Biochemist: A tyrosine stands out at this site, on a target helix beside a cysteine and two leucines. The target is the flagellar transcriptional activator FlhC from Chromatiaceae: MPDPHLARHDAETLALALLRHGARVGVVHWATGLKSTVLAGWYRQLHGRAPPRGPLPDSAGSMIRTRTEHAAASLFGVVYAEHRRDGALGRMIDPQGLVRAYELYLALIDGPHAGVLGINQAWIVARDLRAGLAAIAWCPSCEAPYIAMRDAILIGCPLCALYARAGGRVSPRRAGHSDATSR

The starting design is a 64-residue minibinder: QDEDEAALRRAMEELRGYVAEILNADDDDDDGDDDEEEHRAWARRYRPALDRFMDSYEKWEAAQ

Predicted starting complex, target first:
Amino acid sequence: MPDPHLARHDAETLALALLRHGARVGVVHWATGLKSTVLAGWYRQLHGRAPPRGPLPDSAGSMIRTRTEHAAASLFGVVYAEHRRDGALGRMIDPQGLVRAYELYLALIDGPHAGVLGINQAWIVARDLRAGLAAIAWCPSCEAPYIAMRDAILIGCPLCALYARAGGRVSPRRAGHSDATSR
Amino acid sequence: QDEDEAALRRAMEELRGYVAEILNADDDDDDGDDDEEEHRAWARRYRPALDRFMDSYEKWEAAQ
């Protein structure tokens, strides 16, 4: 039997990590078992405002509406799926793995300033990967991994789509790739 | 362990650069067709950086 003091401490540590990232009280309650009233109070202490209410999106496919969002979700999803302890999609959403992958994602995207994928959206991606409503795919053109989502607004590789959306235009001061197109 | 963490940080910094390129591209004048060679050149750098990050994280995690 795990030590109940250690289990409580671990649950509280996980809860604070999720709340600090802005996770909905319902998500944190699901992940930790801690009472929603306690979690709401901690949210207020951390953020200076009441926790947001309202439903989470039904699916990653309906939630992700821009190519930038799809690329961000793909980076998170690839990191999460590759580094989950129980292999692809395991049994349950791994809340510790979710927090680890989200923090790696933030480090890769420049954290809150990149702000494109919040922790609640990352939760939906992880949930859909577990349920088989999303899967890791590899782009046949650029070979980069991305998430493919059932019933998605956006279909296909977001990295290729971002090049096409920018219209093939590449500003030399913004793009780090070949200068051949900037003549 | 400290070496593994340092390697992970370096791999993260490299990958972060390629991620910033694609996510922060400005809207400039559009020719409608992206240069396939230009896209492939970016992808040739992005994919190994992603792989190095994944490998570095796996090594760091295994050493925990």

How do they meet?

Structural biologist: Your tyrosine is Y163. The binder lays two helices, joined by an acidic loop, across it and L159, and over a second hydrophobic patch formed by target L75, L104, L108 and I109. All structures and binding changes here come from computation, with no measurement to confirm them.

Biochemist: What happens with E38I and F53W, both in binder helix 2?

Structural biologist: Predicted affinity decreases sharply. Position 38 has no steady contact either way. W53 meets target V79, L104 and L108, as F53 does, but the binder shifts and its R47 loses a salt bridge to target E143. The larger ring may fit poorly, though neither substitution is tested alone.

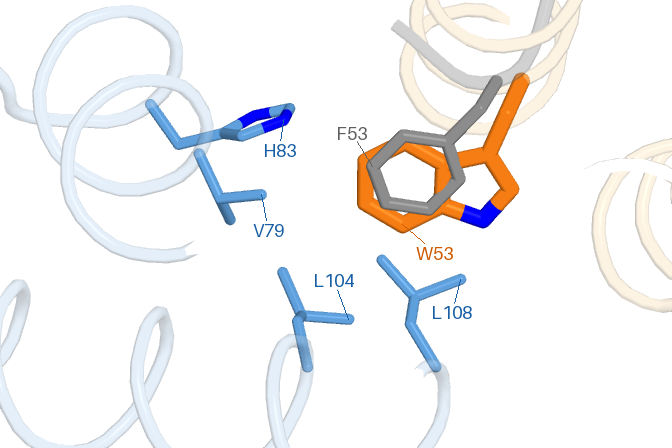
F53W beside target V79, L104 and L108, with the old side chain gray, the new one orange and target residues blue. In every panel, a dashed line is a polar contact in that particular model; the discussion ignores those that don't recur across predictions.

Biochemist: And D26E in helix 1, with D35S in the loop?

Structural biologist: Computed binding goes up, making this candidate the parent. Neither aspartate has a steady partner, whereas E26 reaches target R169 and S35 grazes Y163 and G167. A longer acidic side chain plausibly suits this arginine-rich stretch, but either substitution could be responsible.

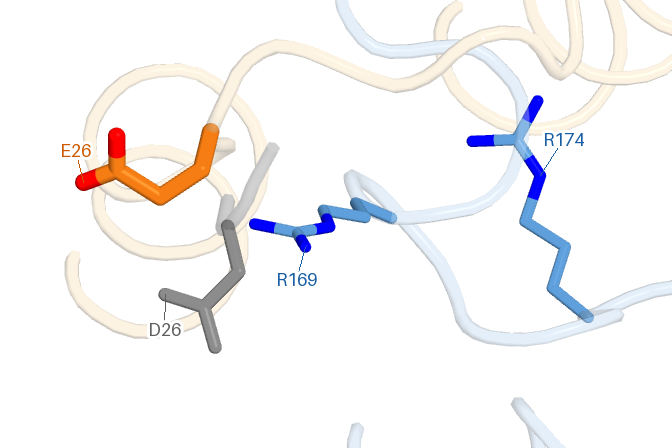
D26E with target R169 and R174.

Biochemist: What about A20S in helix 1, with H39F and A43V in helix 2?

Structural biologist: They are predicted to weaken binding greatly. Position 20 stays unengaged, F39 keeps the histidine's contacts with target C142, L159, C160 and Y163, and position 43 stays against C142. The binder moves and its Y46 leaves target A144, which hardly explains so large a loss.

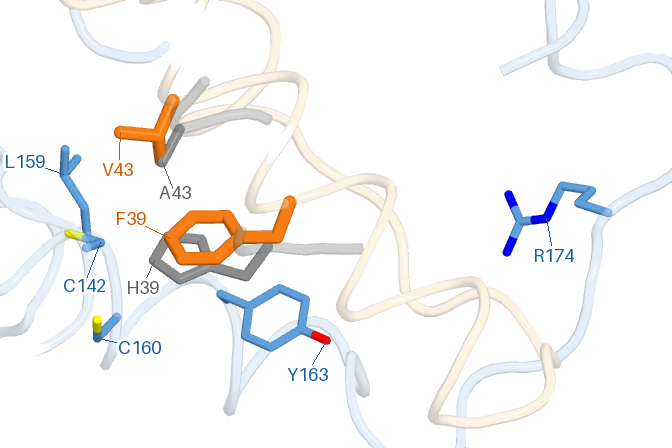
H39F and A43V near target C142, L159, C160 and Y163.

Biochemist: Suppose we take V19A, L23F and L50M.

Structural biologist: That is predicted to be severely damaging, and the binder cannot be placed reliably. In the parent, V19 rests against target L75 and I109, L23 against I109 and H113, and L50 against P145. Shrinking V19 could leave a hydrophobic gap, but that is only an inference.

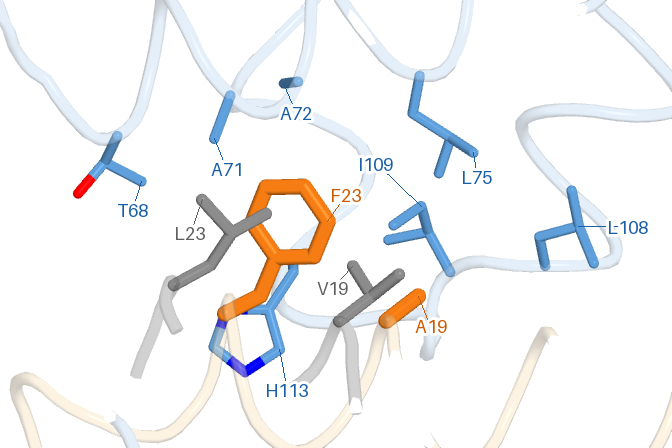
L23F and V19A with target L75, I109 and H113.

Biochemist: How do E21Q, N24G and R47K fare?

Structural biologist: Predicted affinity decreases. In helix 1, Q21 loses a faint contact with target V170, and G24 gives up the asparagine's hydrogen bond to H113. In helix 2, K47 keeps target E143 but loses A144. Glycine may also loosen the helix.

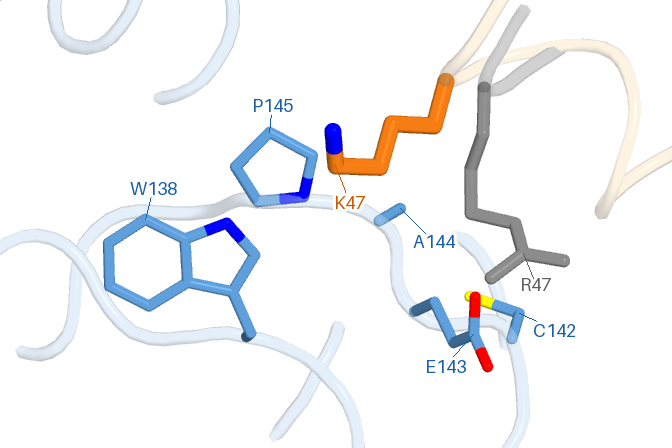
R47K beside target E143 and A144.

Biochemist: And I22T, A25L and R45Y?

Structural biologist: Computed binding goes down steeply. Binder I22 lies against target L159, L162 and Y163, and the smaller, polar threonine loses L162. L25 trades target V170 for L162, Y163 and A166, while the previously unengaged position 45 reaches D179. I suspect the hydroxyl at 22 suits its greasy surroundings poorly.

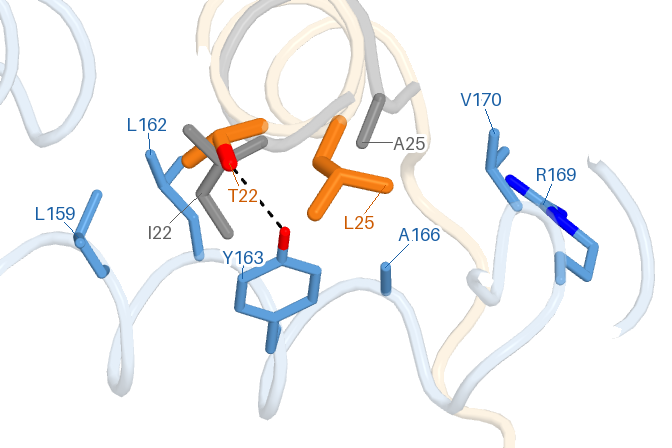
I22T and A25L among target L159, L162, Y163 and A166.

Biochemist: What do L15A, V19S and E21L do to helix 1?

Structural biologist: They are predicted to weaken binding drastically, leaving no trustworthy arrangement. The parent's L15 covers target L108, V19 covers L75 and I109, and E21 only brushes V170. Both candidates that shrink V19 lose a reliable pose, suggesting its bulk matters, although each carries other changes.

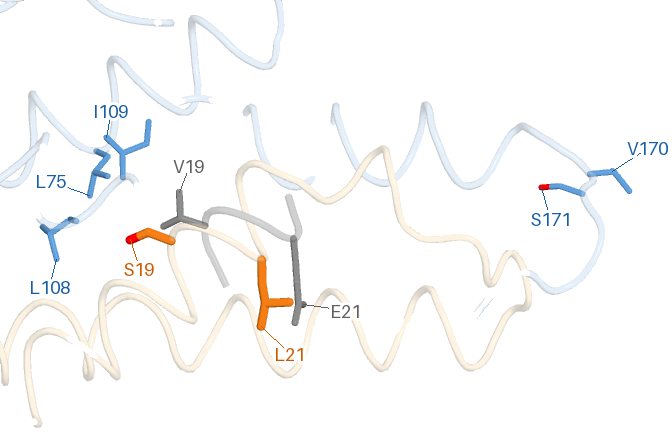
V19S and E21L with target L75, I109 and V170.

Biochemist: What about D33P in the loop and E58F in helix 2?

Structural biologist: The pair is predicted to be damaging. P33 gains target Y163, and F58 replaces an acid uncomfortably near target E82 with a ring against E82 and H83. Both look helpful locally, but the binder shifts and its L50 leaves target P145. The contacts give no clear explanation.

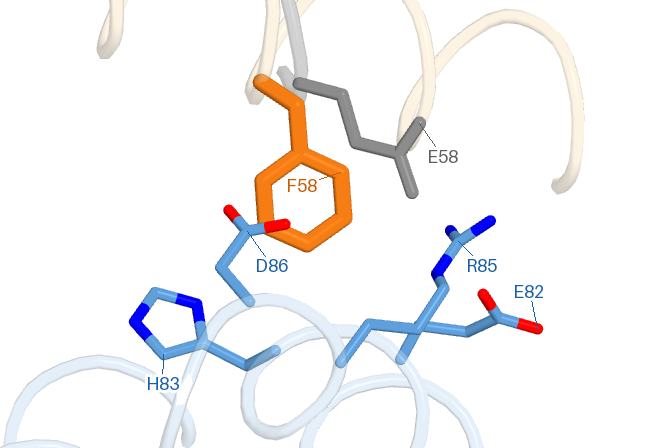
E58F beside target E82 and H83.

Biochemist: And M12P with E14D?

Structural biologist: Predicted affinity decreases greatly, with no dependable placement of the binder. The parent's M12 only skims target A107 and L108, and E14 skims S182. Proline lacks the backbone NH a helix needs and aspartate is a poor helix former, so helix 1 itself may suffer.

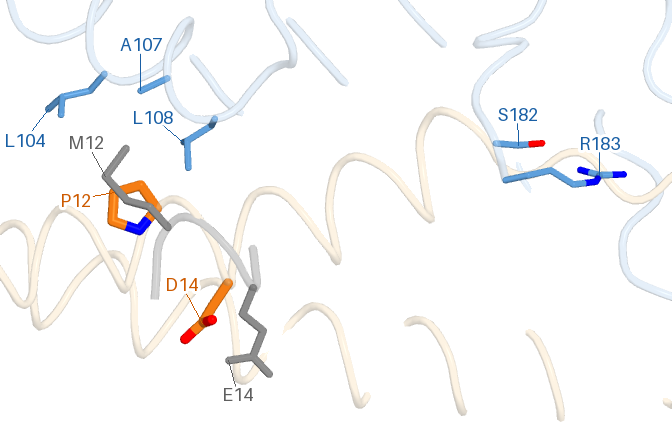
M12P and E14D with target A107, L108 and S182.

Biochemist: What comes of combining A25L, D33W and H39F?

Structural biologist: Predicted affinity increases, and this candidate becomes the parent. L25 moves from target V170 to L162, the unengaged loop aspartate becomes a tryptophan against Y163, and F39 keeps L159, C160 and Y163 while losing C142. Covering this hydrophobic surface may be what helps. A25L and H39F each appeared in a losing candidate, so the accompanying substitutions matter.

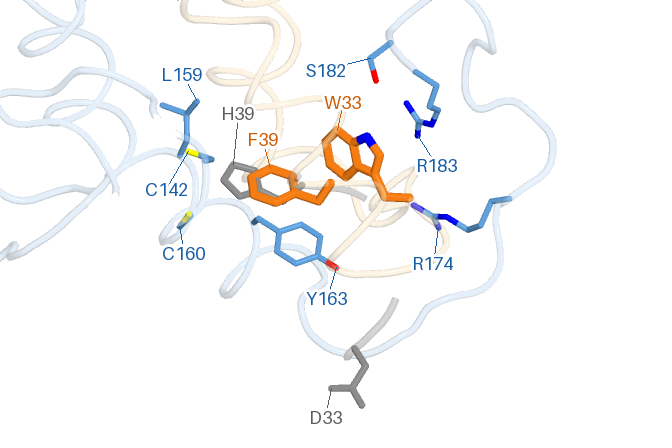
H39F and D33W near target L159, C160 and Y163.

Biochemist: How about L23F, R44W and R47T?

Structural biologist: They are predicted to be tolerated, with essentially no change, so the parent stays. F23 adds target T68, A71 and A72 to the leucine's I109 and H113. In helix 2, W44 loses the arginine's contacts with target S141 through E143, and T47 retains only glancing contacts around E143 and P145. Gains and losses may cancel.

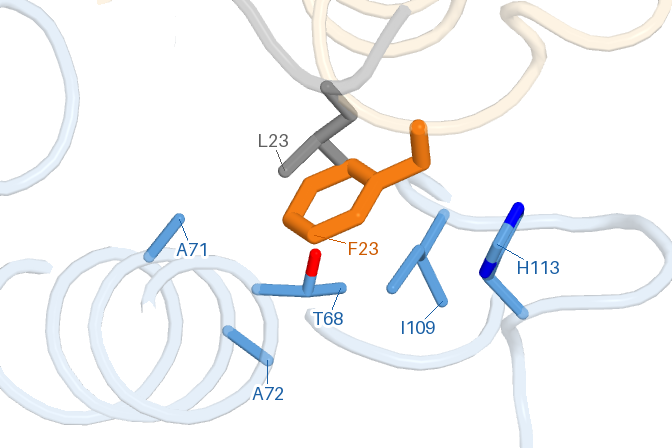
L23F among target T68, A71, A72, I109 and H113.

Biochemist: And L8F, A43V and E58F?

Structural biologist: This set is predicted to be advantageous and gives the new parent. In helix 1, F8 reaches target L104, where leucine has no steady contact. V43 adds target A144 to C142, and F58 exchanges a slight touch on R85 for E82 and H83. Extra nonpolar coverage may explain it, but A43V and E58F also occur in losing candidates, so neither guarantees a gain.

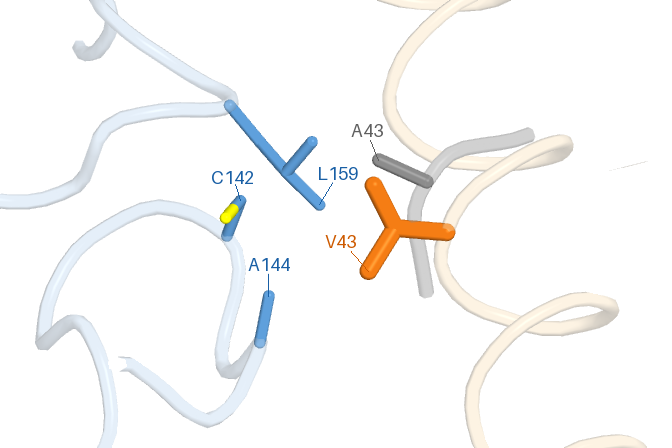
A43V beside target C142 and A144.

Biochemist: What happens with M12Q, W33P and Y46L?

Structural biologist: Computed binding goes down. Q12 turns a faint contact into a hydrogen bond with the backbone of target A107, and P33 still meets Y163. However, L46 scarcely reaches target L159, which the tyrosine lies against, and binder R47 lets go of E143. Losing the two aromatic rings may outweigh the new bond.

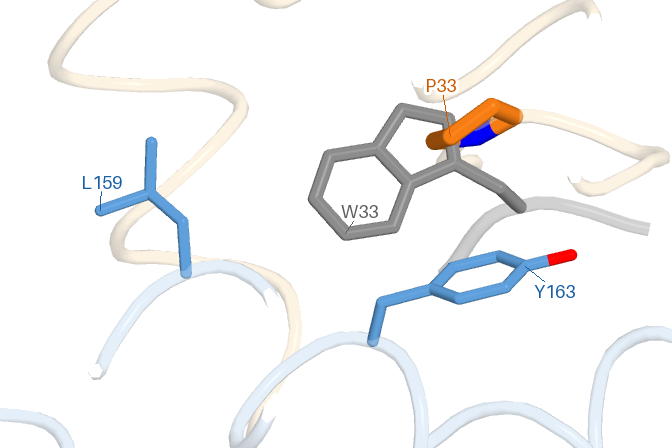
W33P with target L159 and Y163.

Biochemist: And A20S, D34L and Y46L?

Structural biologist: These are predicted to weaken binding. S20 gains a hydrogen bond to target D110. Loop position 34 exchanges light contacts with target R169 and V170 for A175 and a backbone hydrogen bond to Y163. But binder W33 leaves Y163, and L46 again only grazes L159. Both Y46L candidates lose ground, hinting that tyrosine's reach matters.

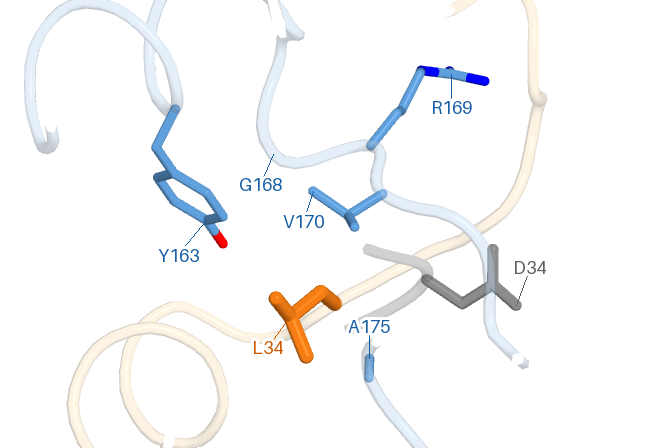
D34L near target Y163, R169, V170 and A175.

Biochemist: What about L23V, E36R and L50V?

Structural biologist: Predicted affinity decreases. V23 keeps target I109 and H113 but swaps A72 for T68. R36 retains the backbone hydrogen bond to target Y163 and adds contact with it, while V50 nearly loses V78, which L50 covers. Valine is shorter than leucine and less suited to helices, and either could contribute.

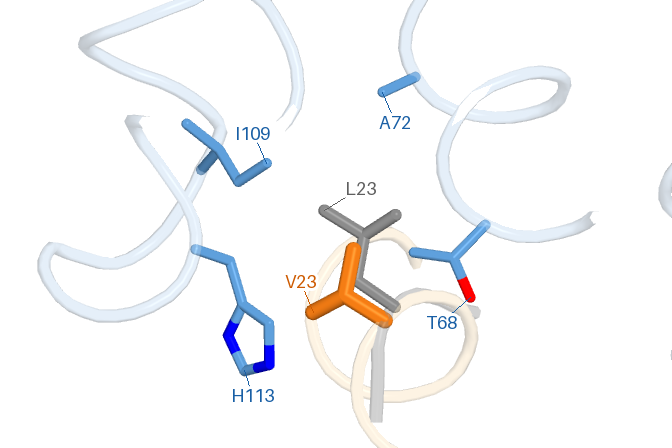
L23V with target T68, A72, I109 and H113.

Biochemist: Which design is best overall?

Structural biologist: The one carrying L8F, A25L, D26E, D33W, D35S, H39F, A43V and E58F. Its predicted binding is far stronger than the starting design's, and its interface is modelled with confidence: QDEDEAAFRRAMEELRGYVAEILNLEDDDDDGWDSEEEFRAWVRRYRPALDRFMDSYFKWEAAQ

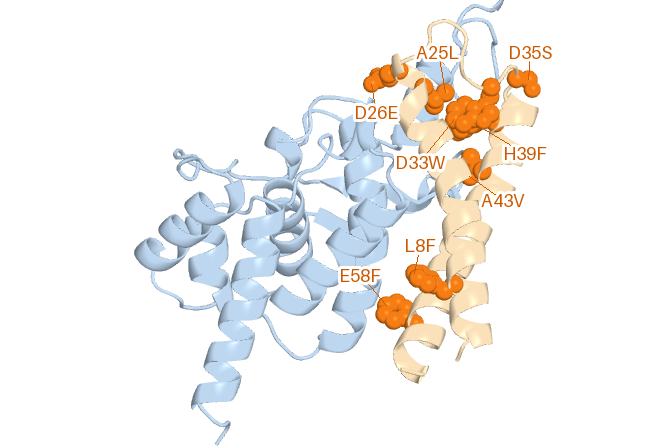
The whole final complex, with the target pale blue, the binder pale orange and side chains that differ from the start as orange spheres.

Biochemist: So what does this target want from a binder?

Structural biologist: The predictions favor broad hydrophobic coverage of both patches. Binder F8, L15, V19, F53 and Y57 cover the surface around target L104 and L108, with leucine or perhaps phenylalanine at 23 beside I109. Around target L159, L162 and Y163, they favor aliphatic I22 and L25 and aromatic W33, F39 and Y46. Between the patches, binder V43 meets target C142, L50 meets V78, and M54 and F58 meet E82.

Polar partners complete the modelled interface: binder E26 pairs with target R67 and R165, D27 with H113, and R47 with E143. The predictions argue against smaller or polar side chains at 15, 19 and 22, shortening 46 or 50, tryptophan at 53, and proline or glycine within helix 1. Every substitution came with others, so these preferences are inferred from combinations.